Designing a minibinder against a Ligilactobacillus agilis transcriptional regulator

The target was a transcriptional regulator from Ligilactobacillus agilis, or possibly one domain of it, with this sequence: MDAKKTAKNVRDYFNKQYDKDCMLAGTTLKAVRLNGMPATRSYENHNEVAFINAAEAEQRLEWLRQALDLIEDNFKNDDTDYVKLIELAYVQKLRQVDLAQSWGVTRRKLYDLLLSACIILAGAMKQVSGNRINWIA

The site lay mostly on helices, with some loop residues, and offered both hydrophobic and charged side chains. The starting design was an 89-residue helical minibinder: MSLADELEEVVFKIFSDLIEKAKSEEDRKDLKKEIKRTIRIMAFVASSDEEIESIAEAMVEIMKRYVPKDLNEELEKKKEEFVELFKKR

Here is the predicted structure of the unmutated complex.
């Protein structure tokens, strides 16, 4: 396993896709109430694509939730709260300087803990998604 | 006994002499702690013999940070010993 590339894949999801998934999953697919609209394939294609994208976003977020639960169950006795670390660093996007100070660790130690958290999350995502999401490189 | 417990036991058996050569007592304590953490993490993600080699590589890279650099060749030899031991399972 390439630990740095694995961590990059995890960070890329949170930086490039996570906010989109949250926005799409929050979108309720509206019933089309425009009776008498022309039956056009572009209209059907847009609704169908939006529904598929929302379903995929919901699925990824459900796997993420299951992965975080799995991590919590498997690491509950560890000194490091990896779920909290992931939330603070990648969901709330706290600056690493502030996070290191808050946790009472050096920036080098925080980097090592974040690397570990990413590897753990990648393993958990692979497991809960049945290998459909594999960030392990 | 879990895979993590099994791995921990063998790692400290094979690498004991090299771990004791960490640059300071504080480094030696930190090294042992980091080894245990790494084993637990990698055992969580492991599913095959290929992942055992990855565990061995990760541990040796950690040890290289704490042990004098002239011991790197001995670390690599012990890595292969560890991997061979677990391939027989």
């Amino acid at each position: 396993m390439d630990a740095k590339k694995t961590a990059k894949n995890v960070r890329d999801y949170f930086n490039k896709q996570y906010d989109k998934d949250c926005m799409l999953a929050g979108t309720t697919l509206k019933a089309v109430r425009l009776n008498g609209m022309p039956a056009t394939r572009s209209y059907e294609n847009h609704n169908e694509v939006a529904f598929i994208n929302a379903a995929e976003a919901e699925q990824r977020l459900e796997w993420l939730r299951q992965a975080l639960d799995l991590i919590e169950d498997n690491f509950k006795n560890d000194d490091t709260d990896y779920v909290k670390l992931i939330e603070l660093a990648y969901v709330q996007k706290l600056r690493q300087v502030d996070l290191a100070q808050s946790w009472g660790v050096t920036r080098r130690k925080l980097y090592d803990l974040l690397l570990s958290a990413c590897i753990i999350l990648a393993g958990a995502m692979k497991q809960v998604s049945g290998n459909r999401i594999n960030w392990i490189a | 006994m879990s895979l993590a417990d099994e791995l921990e036991e063998v790692v400290f058996k094979i690498f004991s002499d090299l771990i004791e050569k960490a640059k300071s007592e504080e480094d030696r304590k930190d090294l042992k702690k980091e080894i245990k953490r790494t084993i637990r993490i990698m055992a969580f993600v492991a599913s095959s013999d290929e992942e055992i080699e990855s565990i061995a590589e990760a541990m040796v890279e950690i040890m290289k940070r704490y042990v004098p650099k002239d011991l790197n060749e001995e670390l690599e030899k012990k890595k292969e010993e560890f991997v061979e031991l677990f391939k027989k399972r």

All structures and outcomes described here came from computation, and none was measured. Each trial made a replacement in the binder and was compared with the baseline, meaning the best design up to that point.

Trial 1, K to R at position 33, left predicted affinity about the same. The lysine, on the binder's second helix, had only grazed target D79, and the arginine found no lasting partner. Neither positive side chain appeared to contribute much, and the starting design remained the baseline.

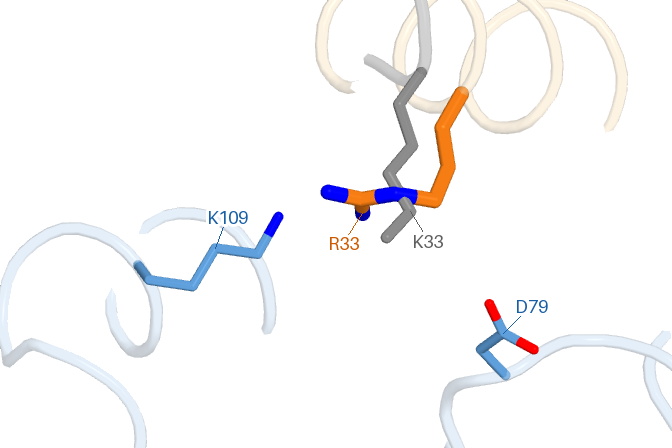
K to R at binder position 33 near target D79 and K109, with the old side chain in gray, the new one in orange and target residues in blue. The close-ups each come from a single predicted structure, whose polar contacts are dashed; only those that persist from model to model count as bonds in the text.

Trial 2, R to L at position 40, gave a poorer predicted binder. The arginine had reached from the second helix to form a salt bridge with target D78, which leucine cannot do. The variant could not be placed reliably on the target, so the loss of that charge pair was only a plausible cause.

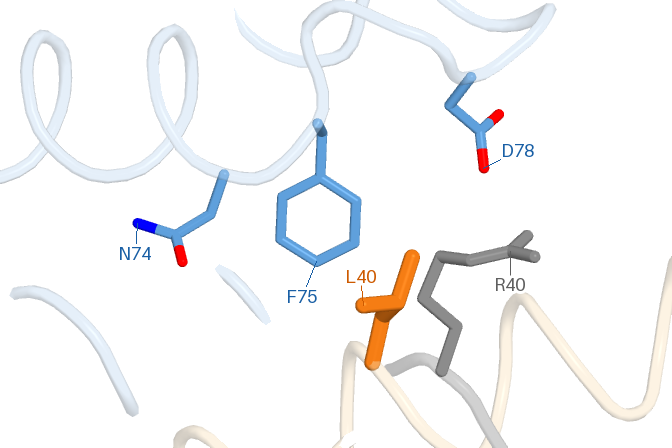
R to L at binder position 40, with target N74, F75 and D78.

In trial 3, R to Y at position 37 was predicted to diminish binding. This second-helix arginine had been close to target K109, a potentially repulsive pairing, yet swapping it for a neutral aromatic ring did not help. The modelled complex became too uncertain to show what the tyrosine touched.

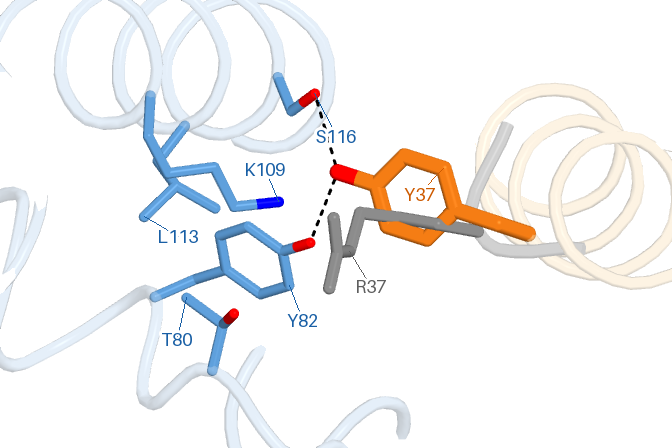
R to Y at binder position 37, with target T80, Y82, K109, L113 and S116.

Trial 4, R to P at position 65, made little difference to predicted binding. On the third helix, the arginine had formed a salt bridge with target D112 while lying near the like charge of target R108. Proline kept no consistent contact, so an attraction and a repulsion may have disappeared together. The baseline was unchanged.

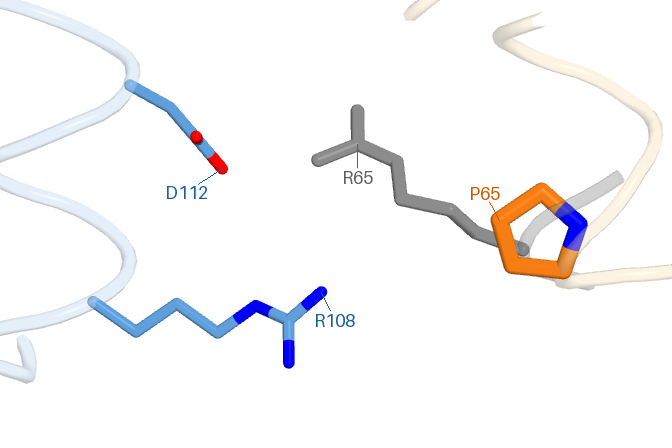
R to P at binder position 65, with target R108 and D112.

Trial 5, M to H at position 59, produced a much better predicted binder. The methionine, on the third helix, had not engaged the target steadily, whereas histidine formed a hydrogen bond with target S116. Its ring nitrogens can donate or accept such bonds, which suits a serine hydroxyl. Elsewhere, target K126 gained a hydrogen bond from binder S47 and a salt bridge from binder E51, and binder S54 settled against target M1, while binder E34 lost its salt bridge to target K109. The histidine may therefore have helped seat the whole binder differently. This design became the baseline.

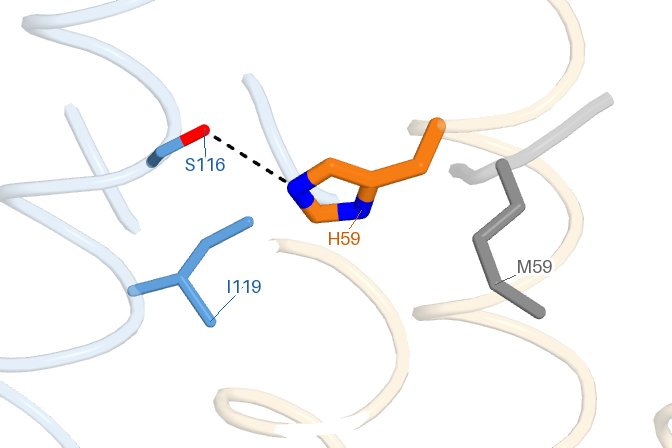
M to H at binder position 59, with the old binder laid onto the new pose beside target S116 and I119.

After trial 6, I to Y at position 62, predicted affinity was much lower. Both side chains rested against target D112 from the third helix. With tyrosine, however, binder I41 lost its packing against target S116, although binder E34 regained its salt bridge to target K109. The larger ring may have wedged the neighboring surfaces apart.

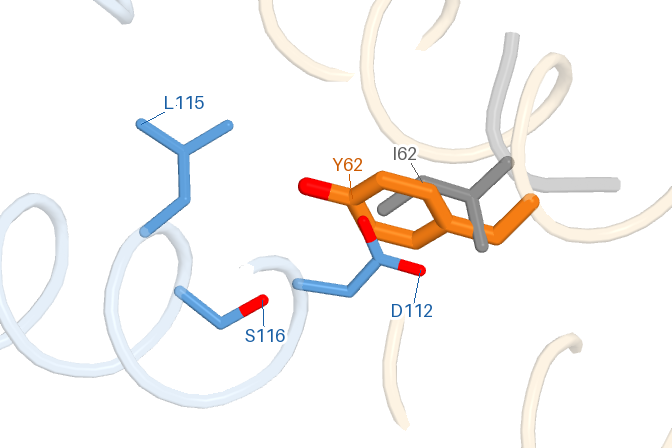
I to Y at binder position 62, with target D112, L115 and S116.

Trial 7, D to E at position 30, was predicted to boost binding. The aspartate on the second helix had scarcely reached target K109. Glutamate, longer by a methylene group, formed a salt bridge with it, and binder E51 also gained packing against target M1. The added reach probably helped in this setting, and the replacement was carried forward with H59.

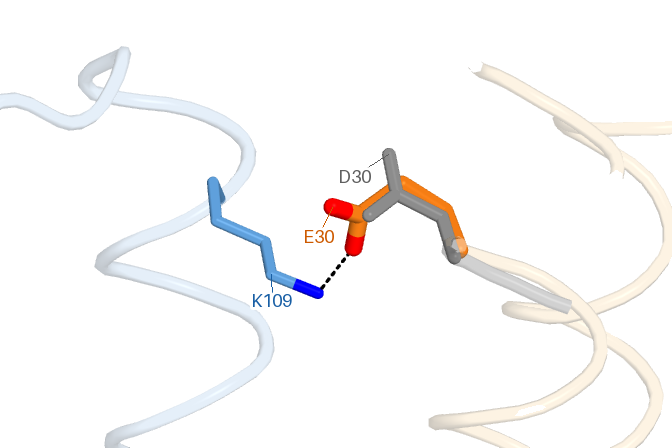
D to E at binder position 30, with target K109.

The design from trial 8, I to L at position 62, was expected to be a weaker binder. Isoleucine had lain against target D112, but leucine only brushed it, and binder E51 no longer packed against target M1. These side chains are the same size and branch differently, so together with the tyrosine result this suggested a position sensitive to shape.

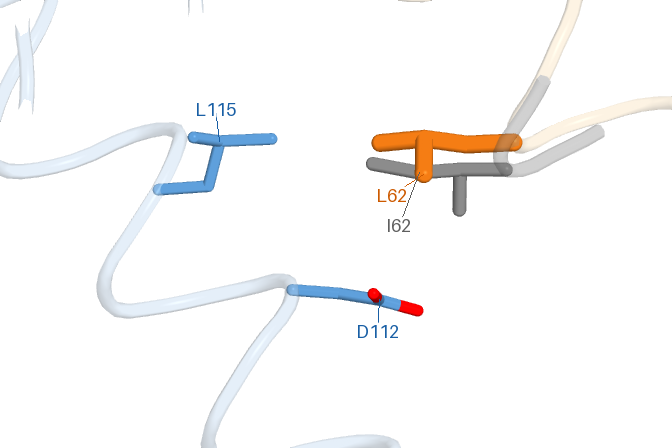
I to L at binder position 62, with target D112 and L115.

Trial 9, R to L at position 65, yielded a much poorer predicted binder. In this baseline the arginine both leaned on target R108 and formed a salt bridge with target D112, while leucine made only glancing contact with either. Binder I41 shifted from target S116 to F75, and binder E51 lost its packing with target M1. A new salt bridge between binder K33 and target D79 evidently did not compensate. Since proline had been tolerated earlier, position 65 may have mattered more once the interface had rearranged.

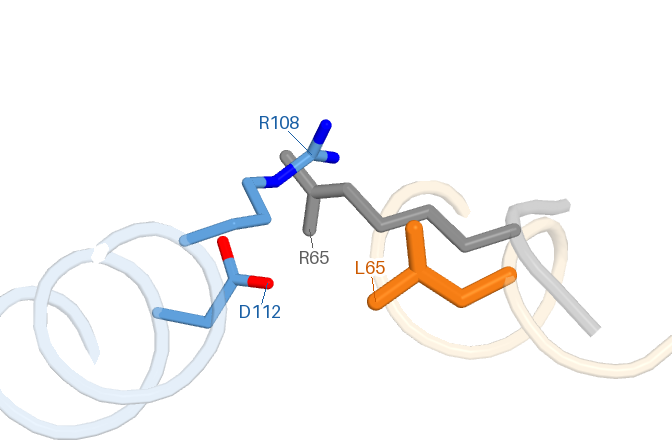
R to L at binder position 65, with target R108 and D112.

Predicted affinity held steady in trial 10, E to D at position 51. The shorter acid on the third helix still packed against target M1 but gave up the salt bridge to target K126, which also lost its hydrogen bond with binder S47. Those polar links seemed dispensable, though the baseline kept its glutamate.

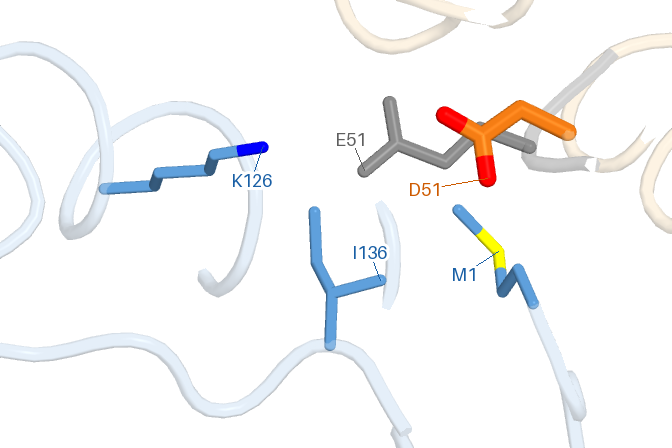
E to D at binder position 51, with target M1, K126 and I136.

Trial 11, R to H at position 65, was expected to bind about as well as the baseline and was not adopted. Histidine lost the salt bridge to target D112 but stayed against target R108 and formed a hydrogen bond with it. Compared with leucine, this suggested that a polar side chain able to remain engaged could stand in for arginine.

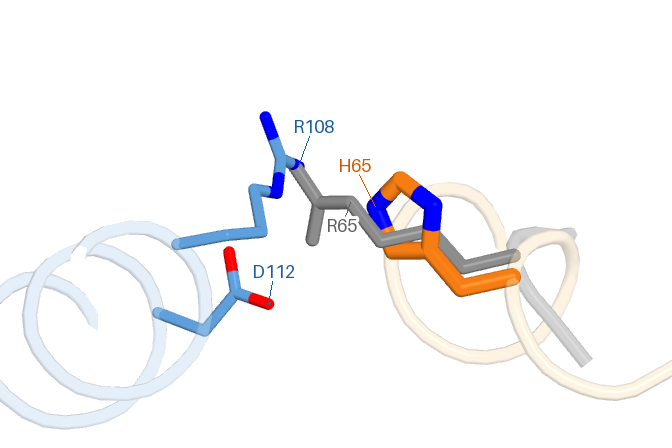
R to H at binder position 65, with target R108 and D112.

Trial 12, F to Y at position 44, was predicted to diminish binding sharply. From the second helix, phenylalanine had nestled among target L70, I71, N74, F75, I120 and A124. Tyrosine retained only N74 and F75, and the packing of binder I41 and V45 shifted too. The likely difficulty was the added hydroxyl, which needs room and is costly to bury in a largely hydrophobic pocket.

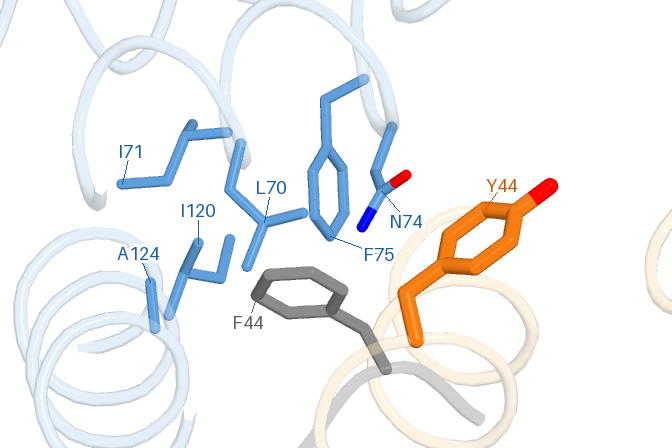
F to Y at binder position 44, with target L70, I71, N74, F75, I120 and A124.

With R to H at position 37, trial 13 gave a design expected to be a far weaker binder. The baseline arginine formed hydrogen bonds with target T80 and Y82, despite its closeness to target K109. Histidine merely skimmed target D78 and Y82. Arginine's length and hydrogen-bond donors probably outweighed the repulsion, a reading that also fitted the earlier tyrosine result at this position.

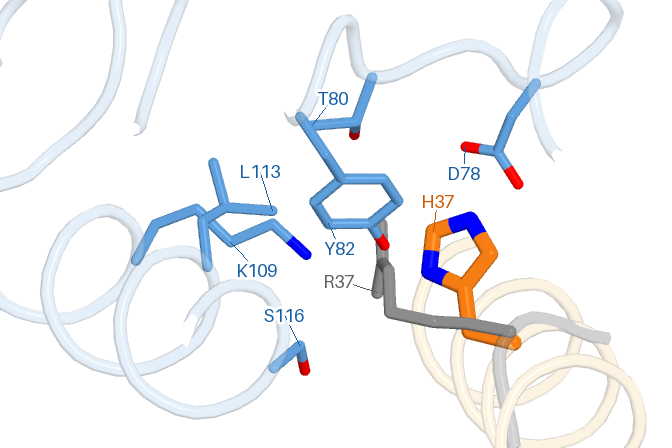
R to H at binder position 37, with target D78, T80, Y82, K109, L113 and S116.

Trial 14, I to L at position 55, lowered predicted affinity. The third-helix isoleucine had touched target I119 only lightly, and leucine packed against both I119 and M1 of the target. However, the hydrogen bonds from binder H59 to target S116 and from binder S47 to target K126 disappeared, as did the packing of binder E51 against target M1. Closer local contact apparently came at the expense of the surrounding fit.

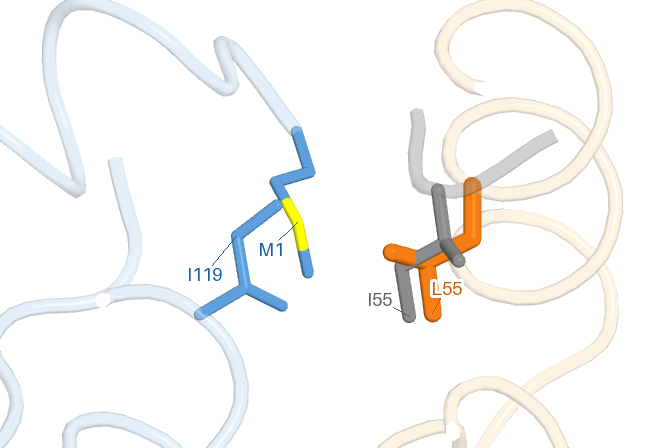
I to L at binder position 55, with target M1 and I119.

In trial 15, V to N at position 45 made a poorer predicted binder. Valine, on the second helix, had covered target I119 and G123. Asparagine instead formed a hydrogen bond to the backbone of I119, while binder S47 lost its bond to target K126 and binder E51 its packing with target M1. This patch seemed better served by a compact nonpolar group than by an amide.

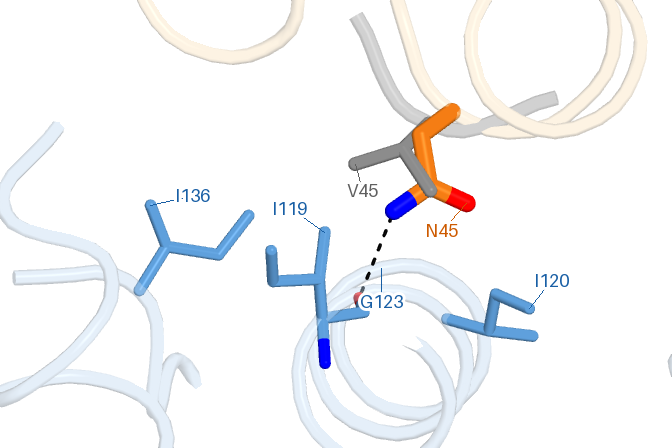
V to N at binder position 45, with target I119, I120, G123 and I136.

Trial 16, S to A at position 47, had no appreciable effect on predicted binding. Without its hydroxyl, this loop residue lost the hydrogen bond to target K126 and kept only a faint contact, while binder R37 gained packing against target Y82. As in trial 10, the bond appeared to matter little. The baseline retained serine.

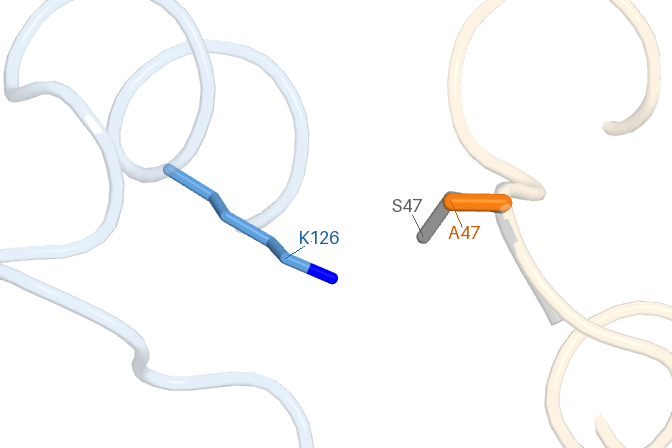
S to A at binder position 47, with target K126.

Trial 17, S to G at position 54, gave a design expected to be a stronger binder. The serine on the third helix had sat against target M1, which glycine hardly touched. The backbone of binder E50 now formed a hydrogen bond with the backbone of target M1, and binder E34 again paired with target K109. Glycine usually costs helix stability, but here removing the side chain may have let the target's N-terminus settle closer. This design became the baseline.

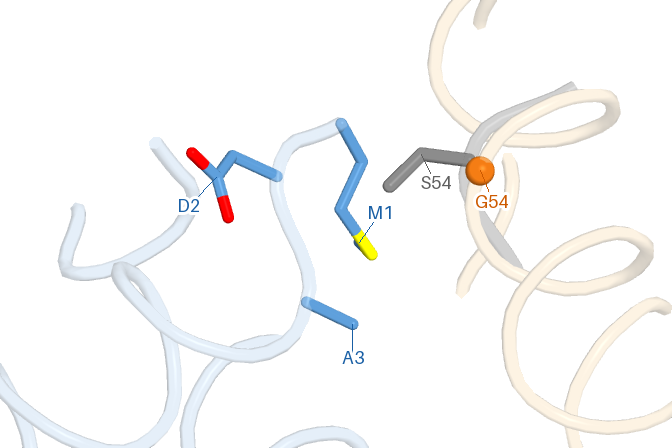
S to G at binder position 54, with target M1, D2 and A3.

Trial 18, E to D at position 30, left predicted affinity essentially level. Aspartate made no persistent contact, and target K109 lost its salt bridges to binder positions 30 and 34. The contacts did not explain why reversing the gain of trial 7 cost so little, although G54 was now present. Glutamate stayed in the baseline.

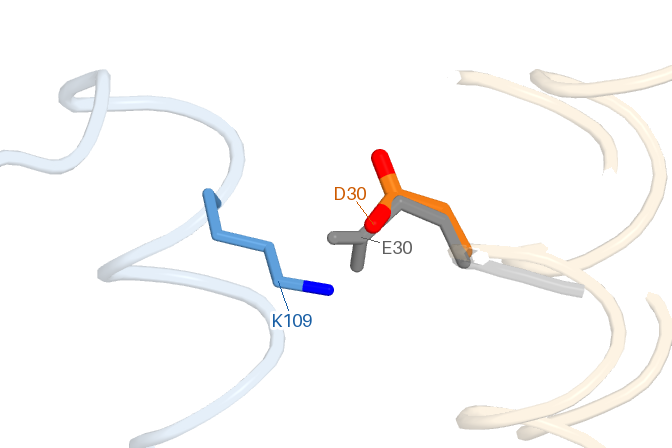
E to D at binder position 30, with target K109.

In trial 19, H to L at position 59 was predicted to diminish binding greatly. Leucine lost the hydrogen bond to target S116 and, like the original methionine, found no stable partner. Binder R37 switched a hydrogen bond from target T80 to S116, binder I41 came away from target S116, and binder S47 released target K126, while binder K33 gained a salt bridge to target D79. These shifts supported the idea that histidine helped position the wider interface.

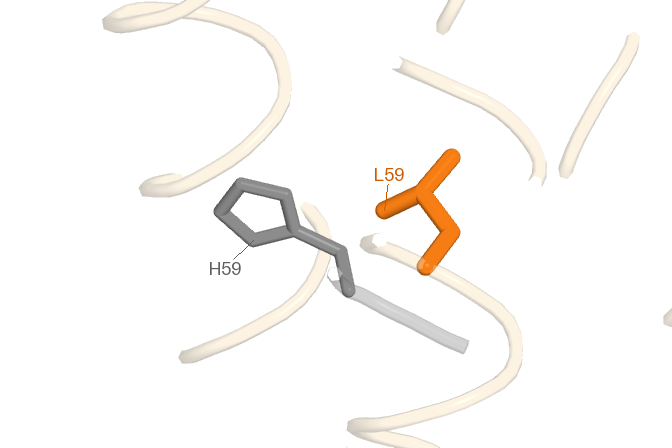
H to L at binder position 59, with the old binder laid onto the new pose and no target residue near enough to be drawn.

The best design overall came from trial 17 and combined M to H at position 59, D to E at position 30 and S to G at position 54. It was a far better predicted binder than the start, with a confidently modelled interface and this sequence: MSLADELEEVVFKIFSDLIEKAKSEEDRKELKKEIKRTIRIMAFVASSDEEIEGIAEAHVEIMKRYVPKDLNEELEKKKEEFVELFKKR

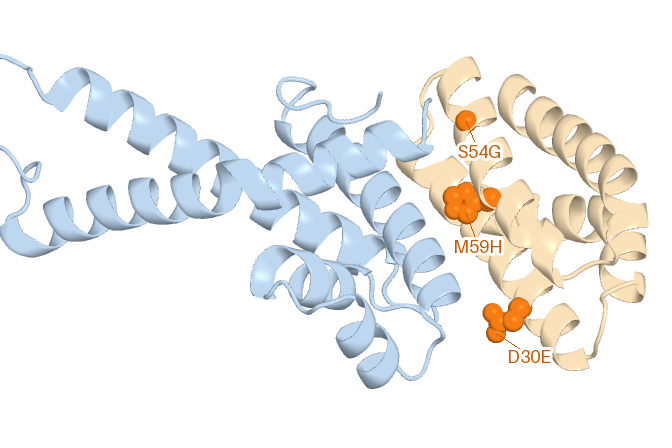
The whole final complex, with the target in pale blue, the binder in pale orange and the side chains that differ from the start as orange spheres.

Against this target, the predictions favored a nonpolar center on the binder's second helix. Binder F44 occupied the pocket formed by target L70, N74, F75, I120 and A124, with binder V45 against target I119 and G123 and binder I41, which was never varied, against target S116 and I120. Around that center they favored histidine at position 59 to bond with target S116 and arginine at position 37 to reach target T80 and Y82. Near target R108 and D112, the preference was for isoleucine at position 62 and a polar residue that stayed in contact, arginine or histidine, at position 65. Glycine at position 54 suited the approach to target M1. Glutamate at position 30 reached target K109, though its predicted benefit depended on the rest of the design, and the polar links to target K126 could be given up at little predicted cost.

The predictions disfavored adding polar groups at binder positions 44 and 45, placing leucine or methionine at 59, and using leucine at 40 or 65. They also went against exchanging the arginine at 37 for tyrosine or histidine, and against reshaping the isoleucines at 55 and 62, where even leucine lowered predicted affinity.